Tuning a minibinder against a rhomboid protease

The starting design is a helical minibinder of 93 residues, set against a rhomboid family intramembrane serine protease from Bacteroidota. Every structure and binding effect described here is computed, and nothing has been measured.

Target sequence: MPQISPGLKNLLIIMSLMGLAQIALPKIGFDTEQFCVYYPDSPNFKLWQLMTHIFCHGGIGHFLFNGIALYSFGAVVETRIGTTRFIQLFFISALGAILLHFSETAWITNNEFETIIPNIASGIEQKQYHPMLGASGAVYGVMVAFALLYPNESMIFLFIPYPIKAKYLVPVIVGLDVFLGIGNFSEDNIAHFAHIGGAVAGFLLILYWKQKL

Starting binder: LSLRDLLSPDQYEELQDFAEILSEHLKLYLGEDDPDAQEQEEAKDRIHEAAEDGDSAAAIEATMEAVRVYLRAIERNPELAGAGMQAAFRSRR

Co-folded model of the target and the binder:
Amino acid sequence: MPQISPGLKNLLIIMSLMGLAQIALPKIGFDTEQFCVYYPDSPNFKLWQLMTHIFCHGGIGHFLFNGIALYSFGAVVETRIGTTRFIQLFFISALGAILLHFSETAWITNNEFETIIPNIASGIEQKQYHPMLGASGAVYGVMVAFALLYPNESMIFLFIPYPIKAKYLVPVIVGLDVFLGIGNFSEDNIAHFAHIGGAVAGFLLILYWKQKL
Amino acid sequence: LSLRDLLSPDQYEELQDFAEILSEHLKLYLGEDDPDAQEQEEAKDRIHEAAEDGDSAAAIEATMEAVRVYLRAIERNPELAGAGMQAAFRSRR
């Protein structure tokens, strides 16, 4: 069994501990939703949420698939760029994710004219009640880094029965998030603009490091 | 607080769905007769059995095994790494 790279190992341990907390702590009355991130104007916003939300997940399936994705790309990327740059990539991509998600939230709030609903202002109520969570924004940054560092490595997508080079598949995956996010097709709970923000941040960071890799 | 009663019915269903996706993916790519695909199916069956029994410890143990088998399959067939990103599309509130 190949060894888990040290940065990846620590991130997976933190995700697992938070995952256990999210299962166990509500049973004794502790609300773990406080670790997700609210829009900064929300009365529920706390500064630590900018870090803790990355390790929270909306369910066990959400956690397991993000863990598999991070493991699959993370070890190879960390080995290539080193532990320090891998940790920077992970958190800077998470930052890009939350910044673009917050920008989308602000855009929606400023551009929708809605009838006043009893006891709420439209966008403000939504910001307050619908926090964001999950590692997938950071995972998207790591995936984009993989595609830039190893563009000719083959990848398989579940609905495509043959391998596709990372340089083709990764842009399609990100493009699908752009389409779904802009197209307003979904009542899904997927933060498409967080994924886009993570992908963009990862892309820019690898380009910045490119002359040194 | 008991480790044997950690998981809710919804969480058991999530584990069952997770196990199905992993097993179906390995069968599709590696073939049903591949030893890794067979081990993945066995881990899936253990997750289903633990869920039917309401045994959280057995479900967690079988899930850890399902992950271990799948990651080994990725190490042997690196192309499989892309499957994890499809599940990430499903991953936001």
């Amino acid at each position: 069994m190949p060894q888990i790279s040290p940065g990846l190992k620590n991130l997976l341990i933190i995700m697992s501990l938070m995952g256990l907390a999210q299962i166990a702590l509500p049973k004794i009355g502790f609300d773990t939703e406080q670790f997700c991130v609210y829009y900064p104007d929300s009365p529920n916003f706390k500064l630590w949420q900018l870090m803790t939300h990355i390790f929270c997940h909306g369910g066990i399936g959400h956690f397991l698939f993000n863990g598999i994705a991070l493991y699959s790309f993370g070890a190879v990327v960390e080995t290539r760029i080193g532990t320090t740059r891998f940790i920077q990539l992970f958190f800077i991509s998470a930052l890009g994710a939350i910044l673009l998600h917050f920008s989308e939230t602000a855009w929606i709030t400023n551009n929708e004219f809605e009838t006043i609903i009893p006891n709420i202002a439209s966008g403000i109520e939504q910001k307050q009640y619908h926090p964001m969570l999950g590692a997938s924004g950071a995972v998207y940054g790591v995936m984009v880094a993989f595609a830039l560092l190893y563009p000719n490595e083959s990848m398989i997508f579940l609905f495509i029965p043959y391998p596709i080079k990372a340089k083709y598949l990764v842009p399609v995956i990100v493009g699908l998030d752009v389409f779904l996010g802009i197209g307003n097709f979904s009542e899904d709970n997927i933060a498409h603009f967080a994924h886009i923000g993570g992908a963009v941040a990862g892309f820019l960071l690898i380009l910045y490091w490119k002359q040194k890799l | 607080l008991s480790l044997r009663d950690l998981l809710s019915p919804d969480q058991y269903e999530e584990l069952q769905d997770f196990a199905e996706i992993l097993s179906e993916h390995l069968k599709l790519y590696l073939g049903e007769d591949d030893p890794d695909a067979q081990e993945q199916e066995e881990a899936k069956d253990r997750i289903h059995e633990a869920a039917e029994d309401g045994d959280s410890a057995a479900a967690i143990e079988a899930t850890m095994e399902a992950v271990r088998v799948y990651l080994r399959a990725i190490e042997r067939n690196p192309e499989l790494a892309g499957a994890g990103m499809q599940a990430a599309f499903r991953s936001r509130r």

The binder's first helix lies along the target's I60, L64, F65 and I68, with its third helix alongside. Its fourth helix reaches toward the target's Y140 and S136, while the loop before it pairs with the backbone of target I156. The N-terminal loop rests on the target's I23, A24 and K27. Each trial mutates the running best, initially this design.

1. The binder's D5 grazes the target's K27, and Q11 rests on target I60. Is the D5W, Q11W variant a weaker or stronger partner? Weaker, the prediction says. W5 finds the target's E33, C36 and G58, but W11 hardly reaches I60, and the binder's L1 and L6 let go of K27. The N-terminal loop appears to shift, perhaps giving up more than it gains.

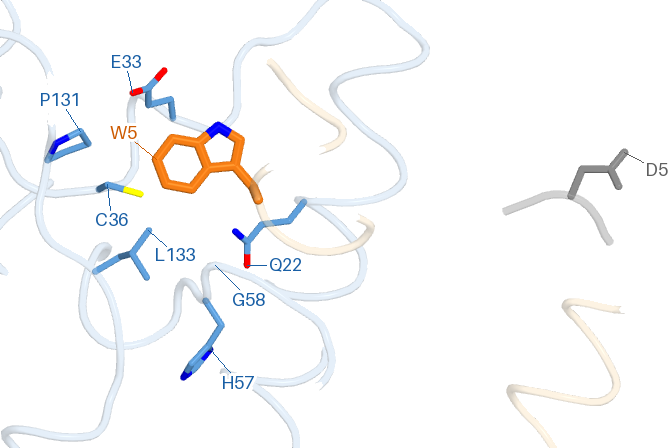
D5W near target E33, C36 and G58, with the old binder laid onto the new pose, the old side chain gray, the new one orange and target residues blue. Only one of the repeated predictions is pictured each time, with dashes for its possible hydrogen bonds; the text goes by what most predictions agree on, which may be fewer bonds.

2. F18 in the first helix covers the target's L64, F65 and I68, while loop residue E79 touches target S154 and I156. How does F18L with E79A compare with the running best? It probably underperforms. L18 no longer reaches I68, and A79 keeps the backbone hydrogen bond to I156 but stops nestling against it. Lost surface may be the cost, though neither mutation can be singled out.

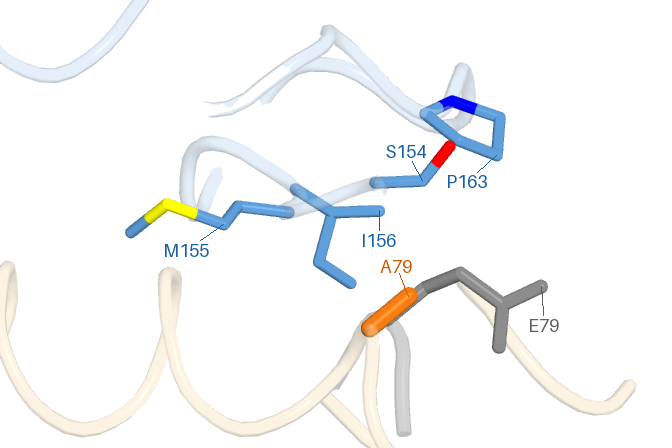
E79A beside target S154, M155 and I156.

3. E79 still sits against the target's S154 and I156, bonded to the latter's backbone. Would I regret ordering E79W alone? Not really, as predicted binding is about unchanged. W79 leans on I156 but loses S154 and the backbone bond. The large ring may make up for those losses.

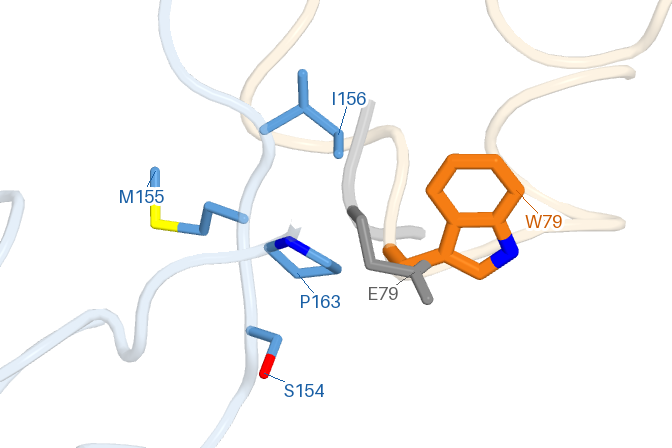
E79W beside target S154, I156 and P163.

4. In the fourth helix, F89 touches the target's Y140 and I173, and S91 hydrogen-bonds to target H62 and S136. Is it fair to say that F89E with S91M outperforms the running best? Yes, in the prediction, and both mutations are carried forward. E89 takes over the bonds to H62 and S136 and lies against target I190 and H195, while M91 settles on target G61 and F65. The pair seems to divide the work well, with a carboxylate for the polar groups and a greasy side chain for the aromatic ring.

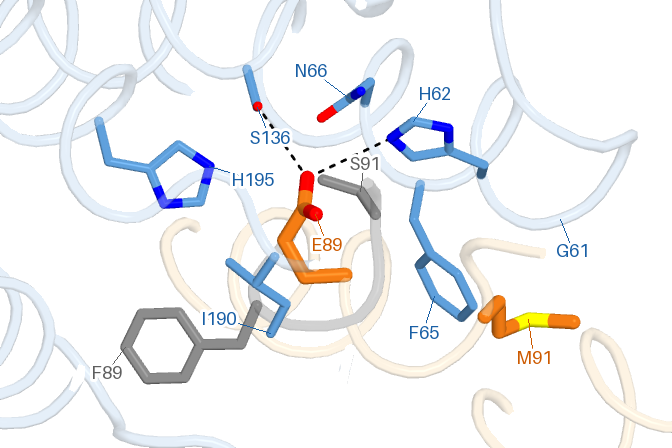
F89E and S91M among target G61, H62, F65, S136, I190 and H195.

5. F18 spans the target's L64, F65 and I68, and Y29, farther along the helix, meets target I156 and P161. Do F18I and Y29I give better affinity? No, predicted affinity is about equal, so neither is kept. I18 trades I68 for target I60 and G61, and I29 keeps the tyrosine's partners. Branched hydrophobic side chains apparently can stand in for these rings.

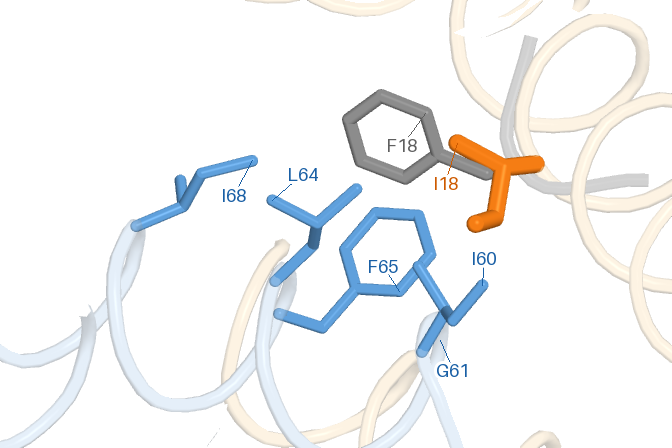
F18I near target I60, G61, L64, F65 and I68.

6. E79 now lies along the target's S154, M155 and I156. Does E79L make a weaker or stronger partner? Weaker, by the computed result. L79 retains all those contacts, including the backbone bond, and the binder's A83 even regains a backbone bond to I156. The contacts don't explain the decline.

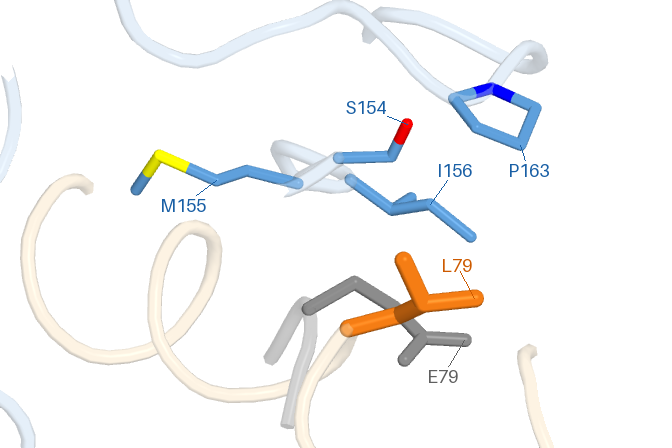
E79L beside target S154, M155 and I156.

7. G84 in the fourth helix only brushes the target's F65 and A69. How does G84A measure up against the running best? It is predicted to outperform it, and the mutation stays. The new methyl group fits against target F65, I68 and A69. It likely fills space that glycine leaves empty, and alanine also favors a helix more than glycine does.

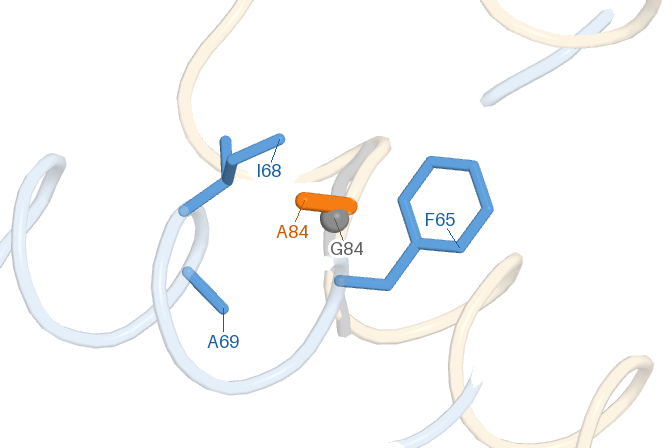
G84A against target F65, I68 and A69.

8. Near the binder's two ends, L7 touches the target's I23, and R93 lies against target G58 with a backbone hydrogen bond. Would I regret ordering L7Q with R93K? Very likely, since predicted binding is far worse. Q7 has no lasting partner, K93 scarcely meets G58, and the binder's L6 loses target A24 and K27. Both ends seem to loosen, and the blame can't be divided.

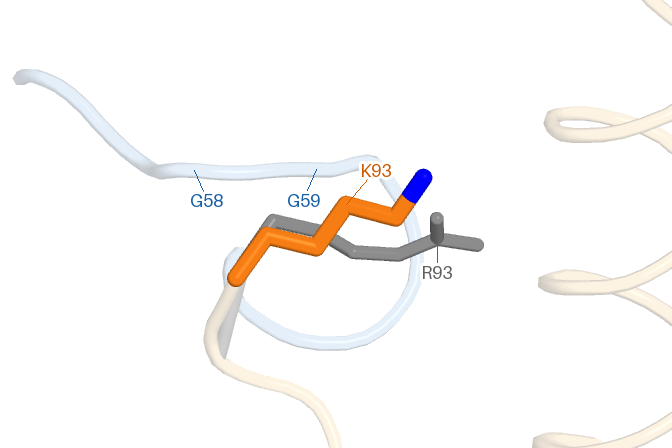
R93K near target G58 and G59.

9. L6 rests on the target's I23 and A24 and bonds through its backbone to K27, while Y29 contacts target I156 and P161. Can we say that L6D with Y29L beats the running best? No, it is predicted to do far worse. The binder can't be placed reliably, so there are no new contacts to read. A charge facing a hydrophobic patch is a plausible culprit, especially as position 29 tolerated isoleucine, but that is a guess.

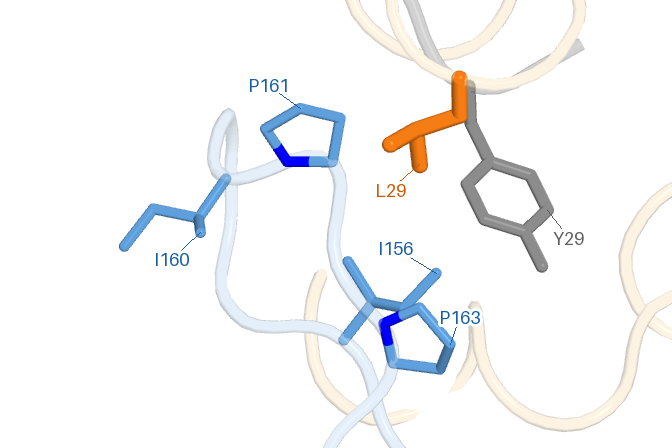
Y29L with target I156, I160, P161 and P163.

10. L6 again starts on the target's I23 and A24, and loop residue A81 touches target F73. Do L6Q and A81S raise affinity? No, the modelled affinity is poorer. S81 stays on F73, but Q6 keeps only the backbone bond to target K27. Farther off, the binder's E89 loses its bond to target S136. With the previous trial, this suggests that position 6 prefers a nonpolar side chain, though it never changes alone.

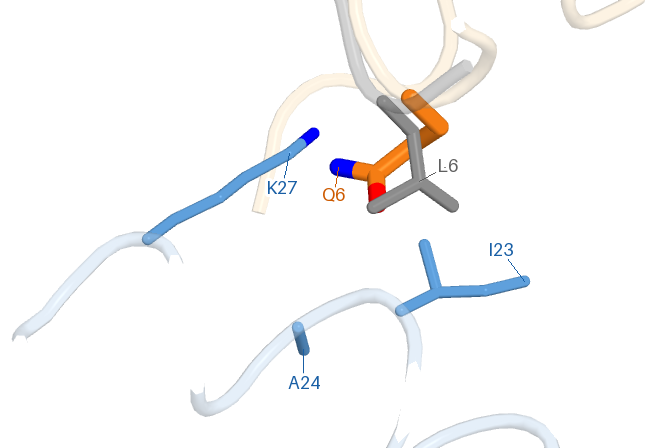
L6Q near target I23, A24 and K27.

11. I21 in the first helix meets the target's F65, and Y70 in the third meets target I68. Is the I21H, Y70F variant a weaker or stronger partner? It is predicted to be weaker. Both new residues keep the same partners, so the contacts offer little explanation. Histidine may simply be too polar a neighbor for F65.

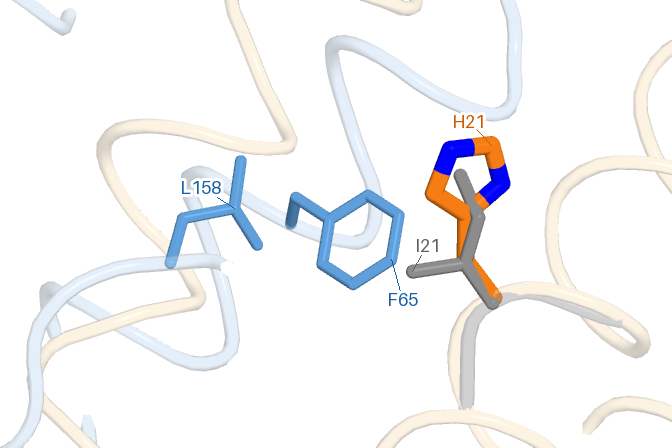
I21H near target F65 and L158.

12. The binder's R68 touches the target's M1, while E89 bonds to target S136 and lies against I190 and H195. How do R68H and E89P fare against the running best? They probably underperform. H68 makes no consistent contact, P89 retains only H195, and the binder's R93 releases target G58. Proline can't replace the carboxylate's hydrogen bond and may distort the helix, though R68H could contribute too.

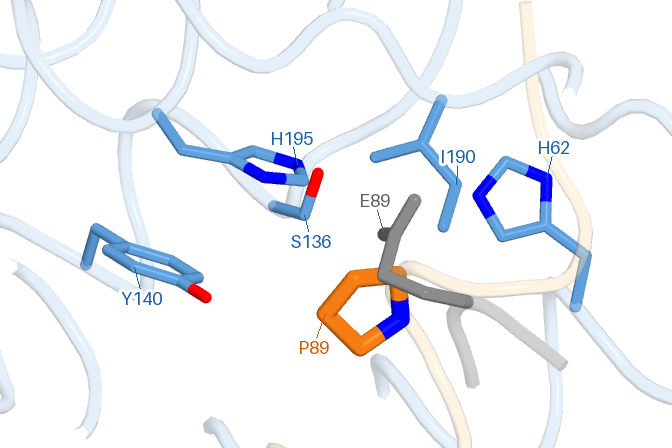
E89P near target H62, S136, I190 and H195.

13. Q11 in the first helix sits against the target's I23 and I60. Is Q11E an order I'd regret? Not really, with predicted binding much the same, so glutamine stays. E11 keeps I23, loses I60 and forms a salt bridge with target K27. The new charge pairing may merely offset the lost contact.

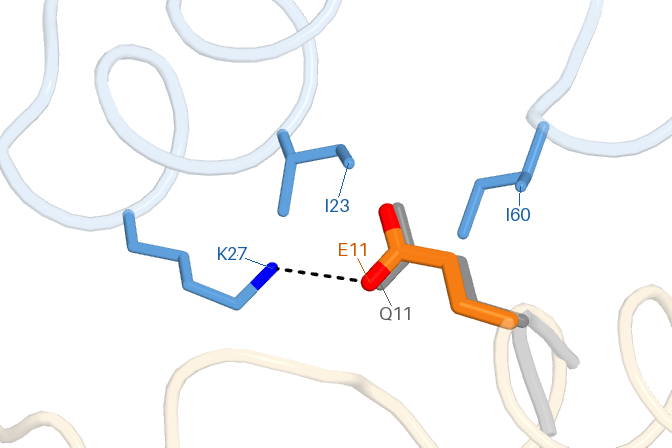
Q11E among target I23, K27 and I60.

14. H25 in the first helix touches the target's L158, and E79 lines target S154, M155 and I156. Is it true that H25I with E79W outperforms the running best? It is, by prediction, and both are kept. I25 stays on L158, while W79 holds S154, I156 and the backbone bond and reaches target P163. The binder's Y29 gains hydrogen bonds to the backbone of target F157 and I160. Isoleucine plausibly suits this greasy loop better than histidine. E79W alone was neutral, but in an earlier design, so the credit remains unsettled.

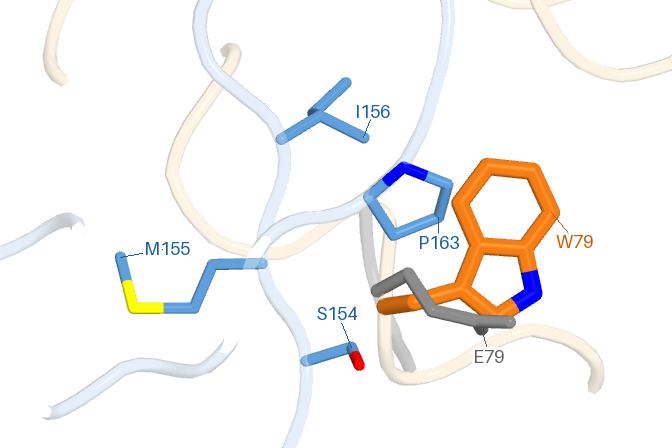
E79W with target S154, M155, I156 and P163.

15. L28 in the first helix makes only glancing contact with the target's F159. Does L28F improve affinity? No, computed affinity is about level, and leucine stays. F28 rests on target F159 and P161, but the binder's A81 loses a backbone bond to target I156. The gain and the loss may cancel.

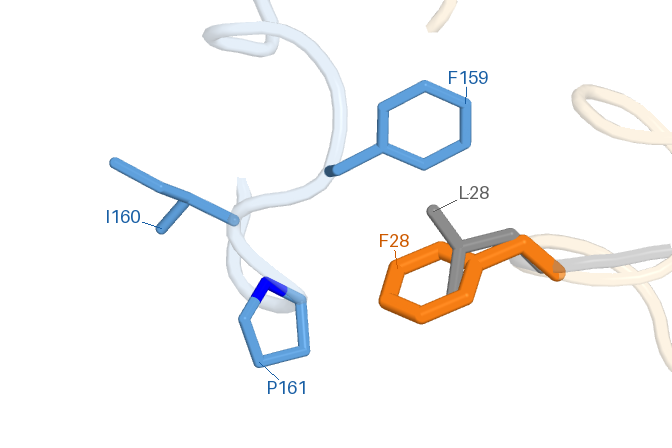
L28F near target F159, I160 and P161.

16. L7 now just skims the target's I23 and I60, and A84 fits against target F65, I68 and A69. Do L7Y and A84E make a weaker or stronger partner? Apparently neither, in the prediction, so they are not kept. Y7 lies more fully on I23 and I60, while E84 leaves F65 and hydrogen-bonds to target S72. Position 84 seems to have room for a longer side chain with a polar partner, although Y7 could be masking a cost.

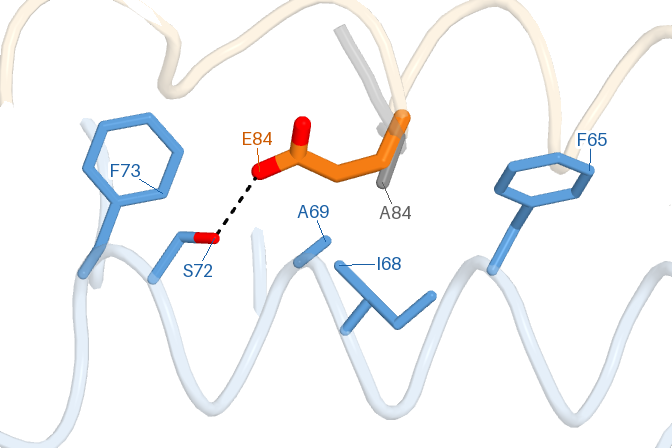
A84E among target F65, I68, A69 and S72.

The best design overall comes from trial 14 and carries H25I, E79W, G84A, F89E and S91M. It is predicted to bind far better than the start, with a confidently modelled interface.

Final binder: LSLRDLLSPDQYEELQDFAEILSEILKLYLGEDDPDAQEQEEAKDRIHEAAEDGDSAAAIEATMEAVRVYLRAIERNPWLAGAAMQAAERMRR

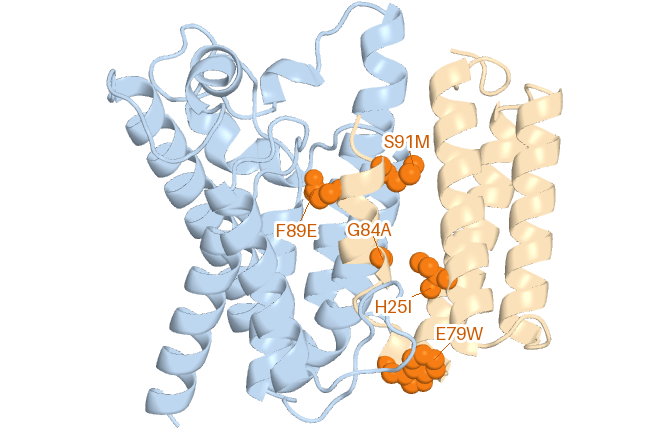
The final complex, with the target pale blue, the binder pale orange and the side chains that differ from the start as orange spheres.

So what does this target want? The predictions favor hydrophobic cover over its stretch from I60 to A69, especially F65, supplied by binder residues such as F18, I21, L22, A84 and M91. Alanine beats glycine at position 84. For the target's H62 and S136, they favor a hydrogen-bonding glutamate at binder position 89, paired with methionine at 91.

Along the target's loop from S154 to P163, the favored combination is I25 and W79, with Y29, W79, A81 and Q86 bonding to the target's backbone. At the binder's ends, the predictions favor keeping L6 on the target's I23 and A24, and R93 beside target G58.

They disfavor leucine at binder position 79. On the less certain evidence of paired mutations, they also disfavor polar residues at 6, 7 and 21, tryptophans at 5 and 11, proline at 89 and lysine at 93. A new contact is not enough by itself, since several appear here with no predicted gain in binding.